# Editing a nanobody against a molybdopterin synthase sulfur carrier subunit

Target, the sulfur carrier subunit from Planctomycetota: MTTSTDELRIELVLHAVLRELAGNQVITLRLPAGTTAATAMAALVERHPALAPHAGTVAFARADAIIRPDATLREGDRIEVLPPVSGG

Starting nanobody (VHH): QVQLQESGGGLVQAGGSLRLSCVASGRISSDNLWVWFRQAPGKERKFVAAIYLGRTFYAESVKGRFTISRDNAKNTVHLQMNSLKPEDTAVYYCHSVDLRVWEQYWGKGTQVTVSS

Predicted starting complex, target first:
Amino acid sequence: MTTSTDELRIELVLHAVLRELAGNQVITLRLPAGTTAATAMAALVERHPALAPHAGTVAFARADAIIRPDATLREGDRIEVLPPVSGG
Amino acid sequence: QVQLQESGGGLVQAGGSLRLSCVASGRISSDNLWVWFRQAPGKERKFVAAIYLGRTFYAESVKGRFTISRDNAKNTVHLQMNSLKPEDTAVYYCHSVDLRVWEQYWGKGTQVTVSS
């Protein structure tokens, strides 16, 4: 029980081709404290490898701002993942 | 130095349409991410729509009703809002982000009020 506070629950809202390739619009991840937006995206790609071609070019929107890939996430964050290119 | 100015807000009956515009007063890179957020009274600001490198994205609650577009020659972004509902009532903010150097610009907002 003592280690569960070291993990964050993060929701990634997938747009455009990402939603189609993952099969869901919203993916919930549990990730270590200190996780960044980029690290969360990498974890998503591990679970959904078809997303890999798009992972390096996405933008991340949190409720109140566009955040950097290296921005640290917080418990309960909901992140819009915006790919600039549709899959072909 | 760069300022964003929204326009086109107002009062409209449910089912109606409005077109918001956001004009930048200085140079904005063609690669900037442009976003509309909205904030209803007493609520946190929420994502509405974005345009980035020619691609458009929408919150599920507005998909099919709102259209974001960019006039590449004019430093202008538009939000066409159709089939408006009372829950669309909010201050709409324009936001532009240079993702290379992380310069961000916000407009002051324009009020949209949708009455039944």

The site ran across two neighboring patches of the target. One, from D64 to P69, centered on the hydrophobic side chain of I66. The other joined H15 to the C-terminal stretch from E80 to S86, which offered nonpolar surface at L82, P83 and P84.

In the starting model, the binder's L33, V35, V97 and W102 gathered around target I66, with framework F37 on target D64 and A65. The binder's F47, Y52, R55 and F57 covered the second patch, and its E60 formed a salt bridge with target R19.

All structures and outcomes here were computed, and none was tested by experiment. Numbering is sequential along each chain and follows no antibody scheme. Every edit was on the binder, and each mutant was compared with the baseline, the best design up to that point.

## F57L/V97R/Q104W

This mutant gave a large predicted loss, and no reliable binding pose emerged. In the baseline, F57 in CDR2 lay against target H15, L82 and P83, while in CDR3 V97 rested on target I66 and Q104 grazed it. Removing an aromatic ring or crowding I66 with a charge and an indole could each have been costly.

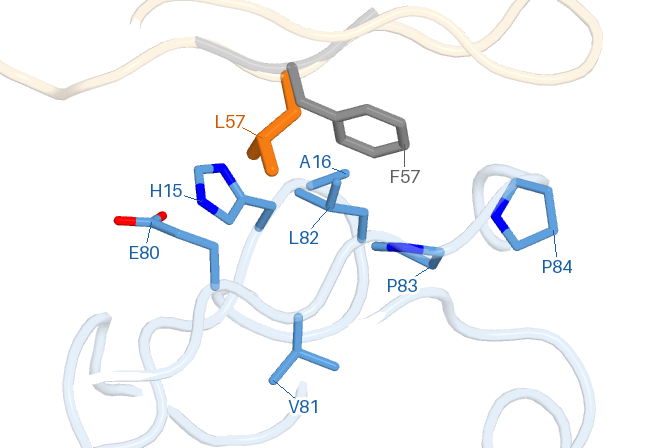
F57L laid onto the baseline pose near target H15, L82 and P83, with the old side chain gray, the new one orange and target residues blue. Here and below, any dashes link polar atoms that lie close in one sampled model; only those that persist from model to model count as bonds in the text.

## L33V/F57L/V101I/W102L

The modelled interface deteriorated sharply, leaving the placement of the nanobody uncertain. L33 in CDR1 had touched target I66, and W102 in CDR3 had spanned target I66 to P69, whereas V101 only brushed target R68. With F57 also replaced, side chains shrank over both patches, which probably left too little surface to pack.

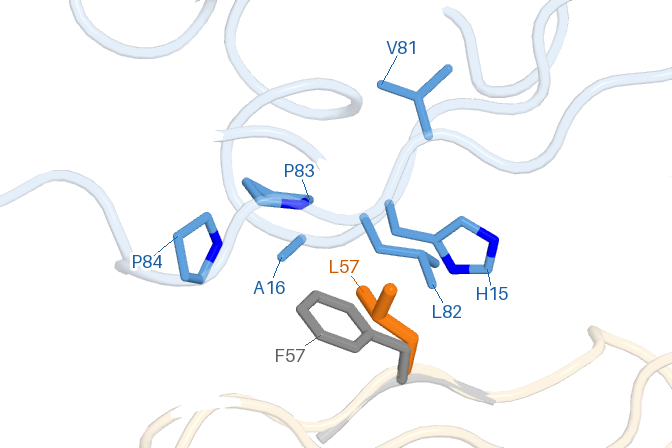
F57L superimposed on the baseline pose beside target H15, L82, P83 and P84.

## R55H/F57M

These CDR2 edits brought a predicted loss, with no dependable pose. R55 had lain against target P84 and hydrogen-bonded to target S86. Methionine kept position 57 hydrophobic but lacked the flat face of phenylalanine, a possible cause that could not be separated from R55H.

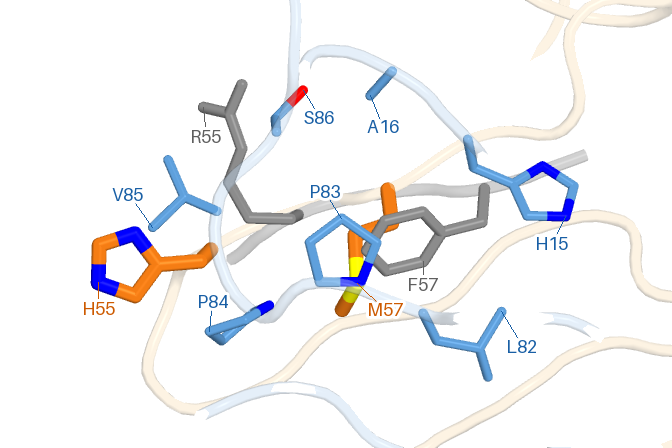
F57M and R55H with target H15, L82 and P83 to S86.

## Y52H/L53Y

The modelled interface improved, and this mutant became the baseline. In CDR2, Y52 had contacted target P84. H52 kept that contact, added target V85 and hydrogen-bonded to its backbone. L53 had scarcely reached target P84, whereas Y53 settled against V85.

Elsewhere, the binder's R55 gained hydrogen bonds to the backbone of target P83 and P84, and its W106 met target A65. A compact polar ring beside a larger aromatic one seemed to suit the target's tail, where exposed backbone lay among nonpolar side chains.

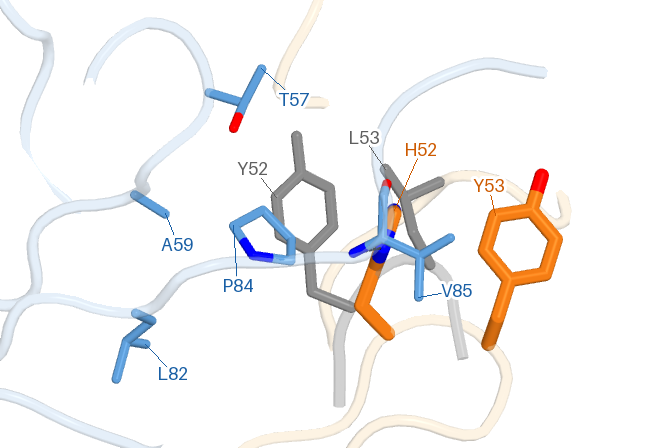
Y52H and L53Y near target L82, P84 and V85.

## L33V/F57M/H95S

A large predicted loss followed, and the complex could not be modelled with confidence. L33 had contacted target I66, F57 had covered target L82 to P84, and H95 in CDR3 had lightly touched target A65 and I66. Shorter side chains near I66 and removal of the ring at 57 may both have loosened the fit.

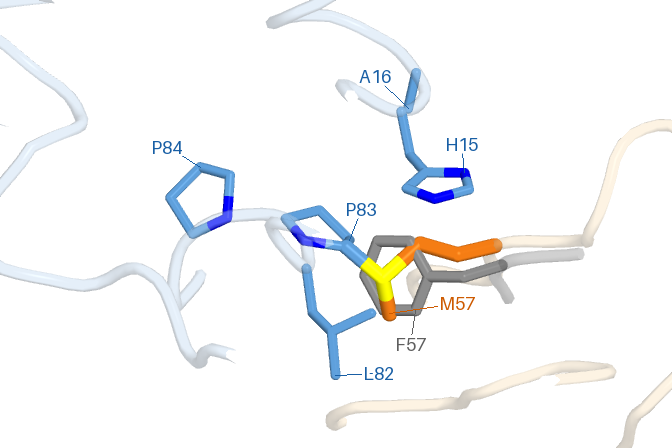
F57M beside target H15, L82, P83 and P84.

## H52W/F57T/H95M/L99I

The result was a predicted loss. W52 reached target V58, A59 and P84, but gave up the packing and hydrogen bond that H52 had made with target V85. T57 touched target H15 and L82 without covering the prolines. In CDR3, M95 packed against target I66, while I99 lost the contact of L99 with target A59. The binder's R55 also lost its bond to target P83, so the new packing apparently did not make up for a weaker hold on the tail.

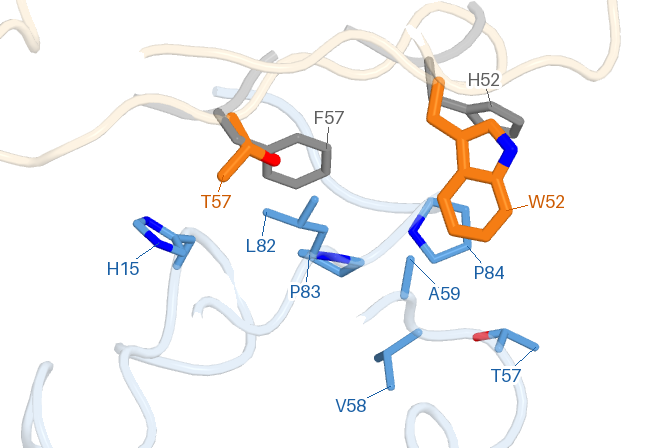
H52W and F57T among target H15, V58, A59 and L82 to P84.

## L33Y/A59L

This pair made the modelled interface much worse. Y33 reached beyond target I66 to target A59 and L82. The binder's own A59, in CDR2, had grazed target H15, and its leucine replacement found no lasting contact. Meanwhile H52 lost its hydrogen bond to target V85, and R55 loosened from target P83 and P84. The added bulk may have pushed CDR2 out of position.

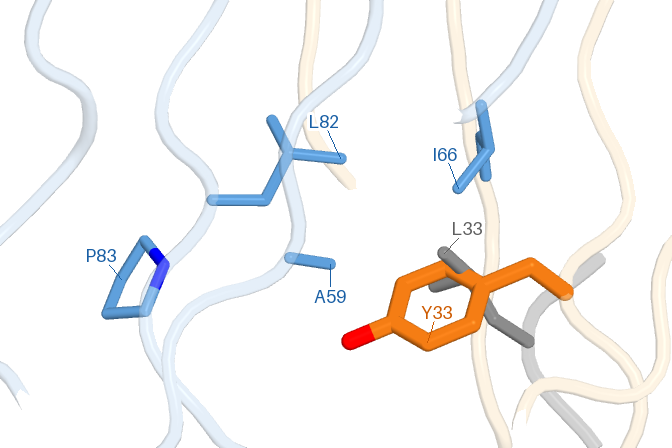
L33Y with target A59, I66, L82 and P83.

## L33I/V35A/Y53K

Here the modelled interface deteriorated. I33 and A35 in CDR1 both stayed on target I66, and the binder's H95 gained a hydrogen bond to its backbone. However, K53 had no steady partner where Y53 had covered target V85, and H52 stopped packing there too. A flexible, charged side chain was probably a poor cover for valine, though the CDR1 edits may have contributed.

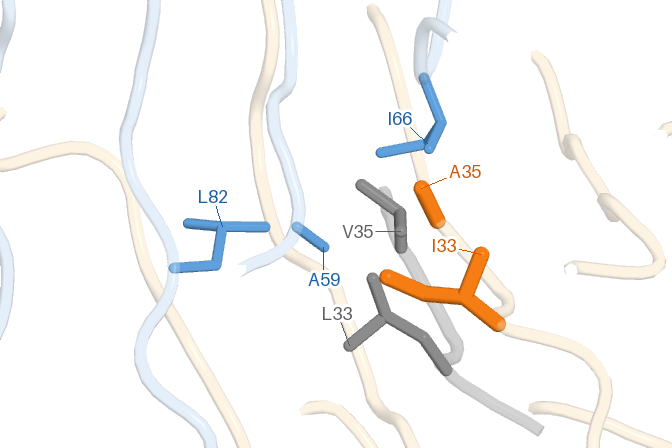
L33I and V35A facing target A59, I66 and L82.

## L33N/H52Q/Y53Q/W102E

The predicted loss was large, and no convincing pose remained. L33 and W102 had shielded target I66, while H52 and Y53 had covered target V85. Polar or charged replacements at all these positions likely stripped away much of the nonpolar packing.

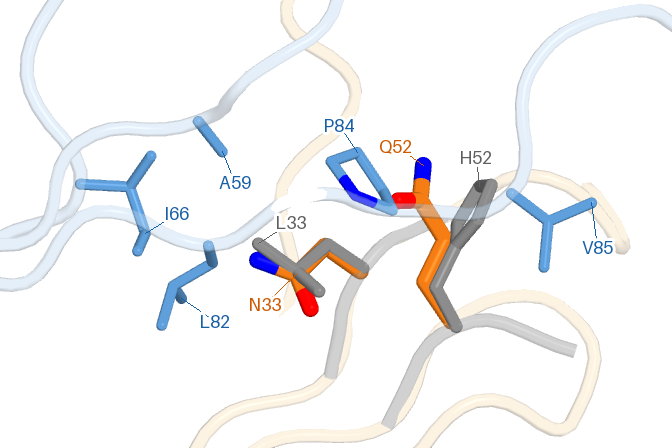
L33N and H52Q laid onto the baseline pose near target I66, L82, P84 and V85.

## H52Q/R55E

This mutant registered a predicted loss. Q52 still touched target V85 but lacked the backbone hydrogen bond and P84 contact of H52. E55 made no stable contact where R55 had bonded to the backbone of target P83 and P84. Glutamate cannot donate hydrogen bonds to carbonyls, but either edit could have caused the loss.

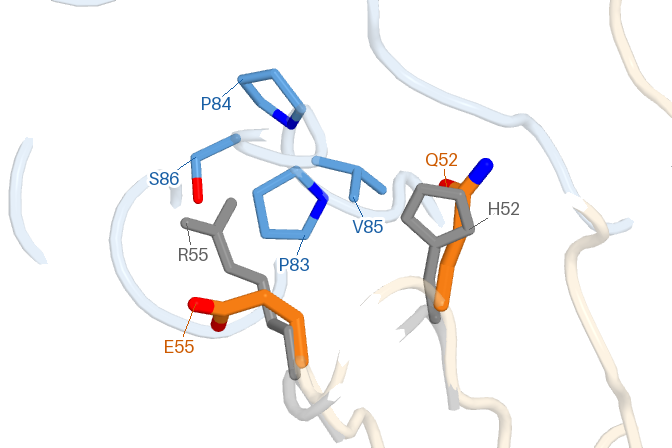
R55E and H52Q alongside target P83 to S86.

## F57A/H95K

The modelled interface worsened. A57 touched target H15 and P83 but left L82 and P84, which F57 had covered. K95, like H95, only skimmed the region around target I66. Other binder contacts disappeared, including F37 on target A65, H52 on target P84 and a hydrogen bond from R45 to target D64, suggesting a looser fit across both patches.

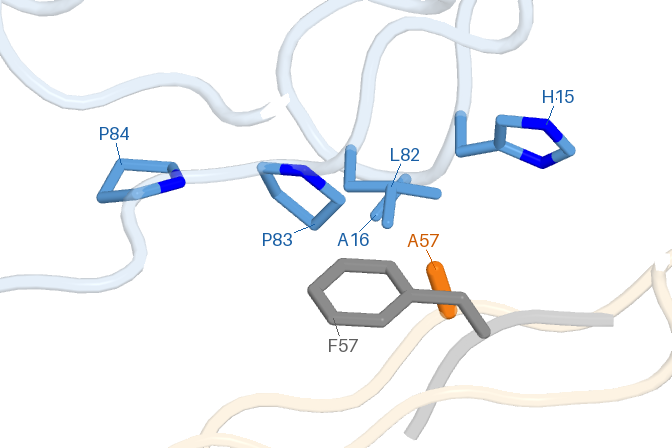
F57A opposite target H15, L82, P83 and P84.

## R55W/Y58L/L99I

A predicted loss came with these edits. W55 rested on target V85 without the backbone bonds of R55. In CDR2, Y58 had hydrogen-bonded to target H15 through its backbone, whereas L58 hardly touched it. I99 again failed to hold target A59, hinting that leucine's shape fitted better there, although no edit was isolated.

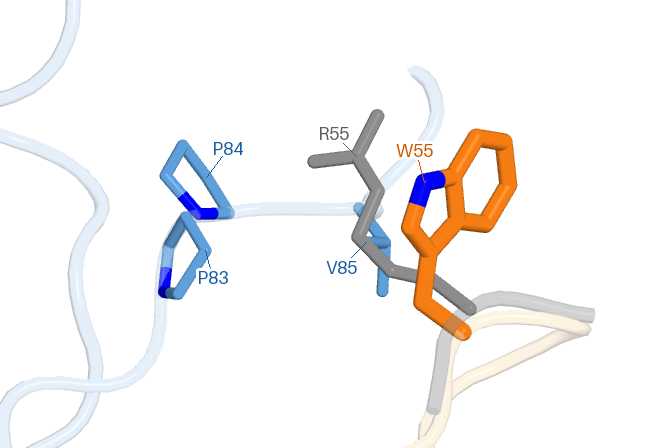
R55W next to target P83, P84 and V85.

## H52Q/R55E/F57Y/V101T

The modelled interface again deteriorated. Q52 and E55 gave up the same contacts as before. Y57 kept target L82 and P83 and added a hydrogen bond to the P83 backbone, but left P84. T101 came just within reach of target R68. These additions were not enough to offset H52Q/R55E.

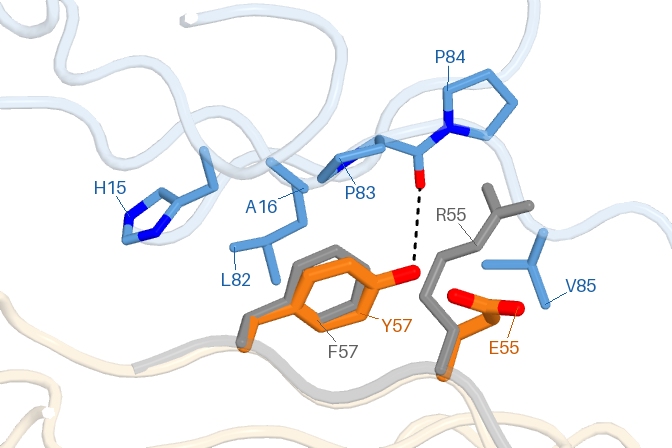
F57Y and R55E near target H15 and L82 to V85.

## L33M/R55A/V97A/Q104K

This combination produced a large predicted gain and became the baseline. Where L33 had packed only on target I66, M33 also reached target A59, L82 and P84, linking the two patches. Its flexible, unbranched chain plausibly fitted a space that the tyrosine ring had strained.

A97 stayed on target I66, and K104 turned the glancing contact of Q104 into a hydrogen bond with the I66 backbone. The binder's H95 also bonded to that backbone and packed on target A65, perhaps given room by the smaller A97. Around target D64, F37 gained packing while R45 lost its hydrogen bond and W106 its packing.

A55 barely reached target V85, so the backbone bonds of R55 were dispensable in this setting. The gain could not be assigned to any one edit.

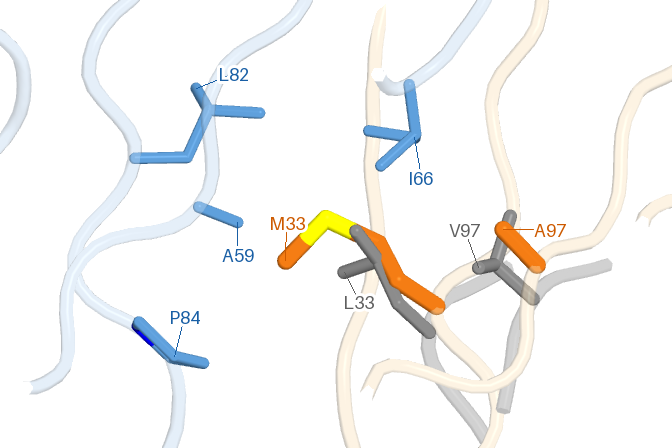
L33M and V97A around target A59, I66, L82 and P84.

## H52Q/Y53L/F57Y

Against the new baseline, this mutant showed a predicted loss. Q52 only brushed target P84 and V85 and lacked the hydrogen bond of H52, while L53 still packed on V85. Y57 bonded to the backbone of target P83 but lost target A16, and the binder's L99 left target A59. As in the other H52Q mutants, glutamine seemed an inadequate substitute for the histidine ring.

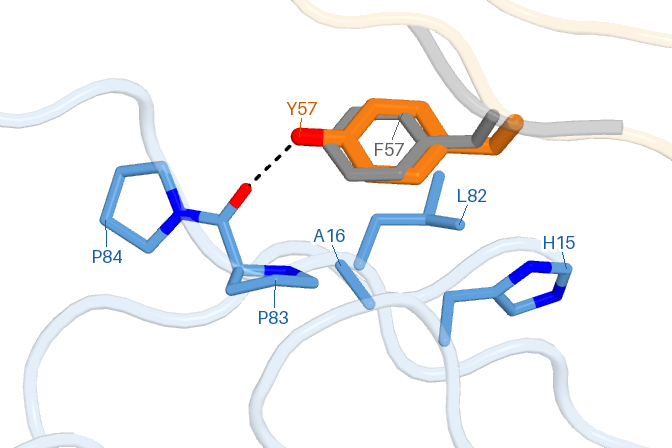
F57Y with target H15, A16, L82 and P83.

## H95L/L99F

These CDR3 edits caused a steep predicted loss and left no trustworthy pose. H95 had packed on target A65 and I66 and bonded to the I66 backbone, which a leucine side chain cannot do. L99 had fitted against target A59 and P84, where phenylalanine may have been too large.

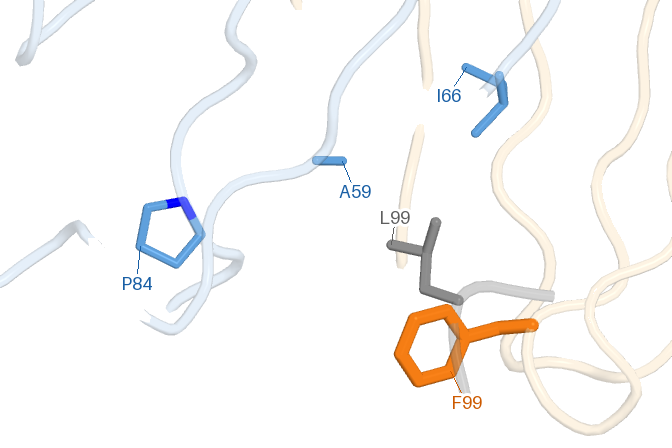
L99F near target A59, I66 and P84.

## Y58T/K104F

The modelled interface deteriorated greatly. T58, like Y58, only grazed target H15. F104 packed on target I66 in place of the backbone hydrogen bond from K104. Although the binder's W106 gained target D64, M33 and W102 both lost target I66, and H95 lost its packing on target A65. The new ring appeared to displace the side chains already gathered there.

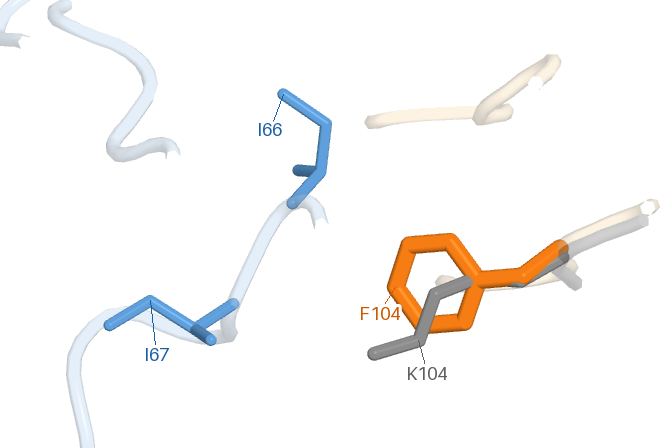
K104F beside target I66 and I67.

## S30D/G54V/D98N

The outcome was a predicted gain, and the mutant was kept as the baseline. Position 30 in CDR1 and position 98 in CDR3 had no steady target contact before or after, and V54 in CDR2 touched target V85 as lightly as G54 had. The contacts did not explain the improvement.

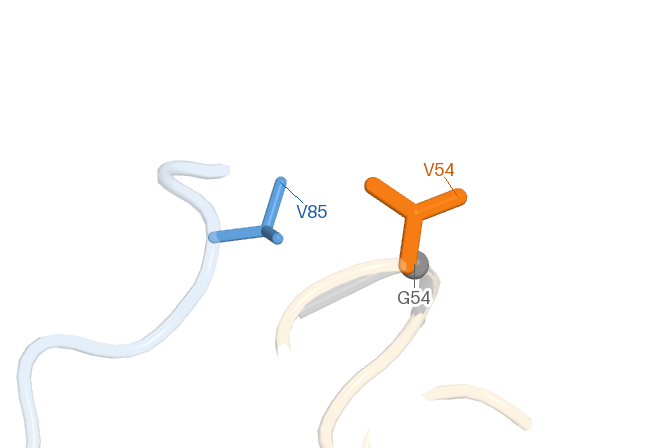
G54V near target V85.

## The final design

The best design overall: QVQLQESGGGLVQAGGSLRLSCVASGRISDDNMWVWFRQAPGKERKFVAAIHYVATFYAESVKGRFTISRDNAKNTVHLQMNSLKPEDTAVYYCHSANLRVWEKYWGKGTQVTVSS

It carried Y52H/L53Y, L33M/R55A/V97A/Q104K and S30D/G54V/D98N. Its interface was modelled with confidence and represented a large predicted gain over the start.

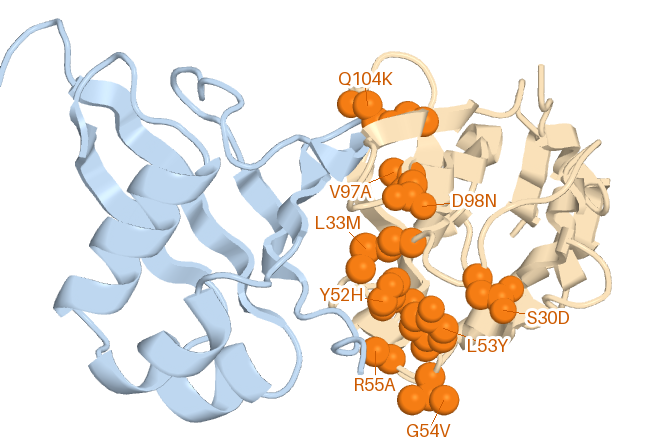
The whole final complex, with the target pale blue, the binder pale orange and side chains that differ from the start as orange spheres.

## What this target wants from a binder

Around target I66, the predictions favored close nonpolar packing together with hydrogen bonds to the backbone. The binder's V35, A97 and broad W102 supplied the packing, H95 and K104 supplied the bonds, and flexible M33 bridged to target L82 and P84. Framework F37, R45 and W106 covered the adjoining target A63 to A65.

Along the target's tail, the predictions favored rings: binder F57 over target H15, A16, L82 and P83, H52 bonding to the V85 backbone, and Y53 against V85. Binder F47 covered target H15, E80 and L82, and L99 fitted target A59 and P84, while position 55 could be small. The salt bridge from binder E60 to target R19 persisted, with the like charge of binder K63 nearby, but neither position was varied.

The predictions disfavored every mutant that replaced F57, H52, H95, L99 or W102. They also went against aromatic bulk at 33 or 104, short or branched replacements at 33, and lysine or glutamine at 53. Because edits always came in groups, these preferences were inferences from combinations.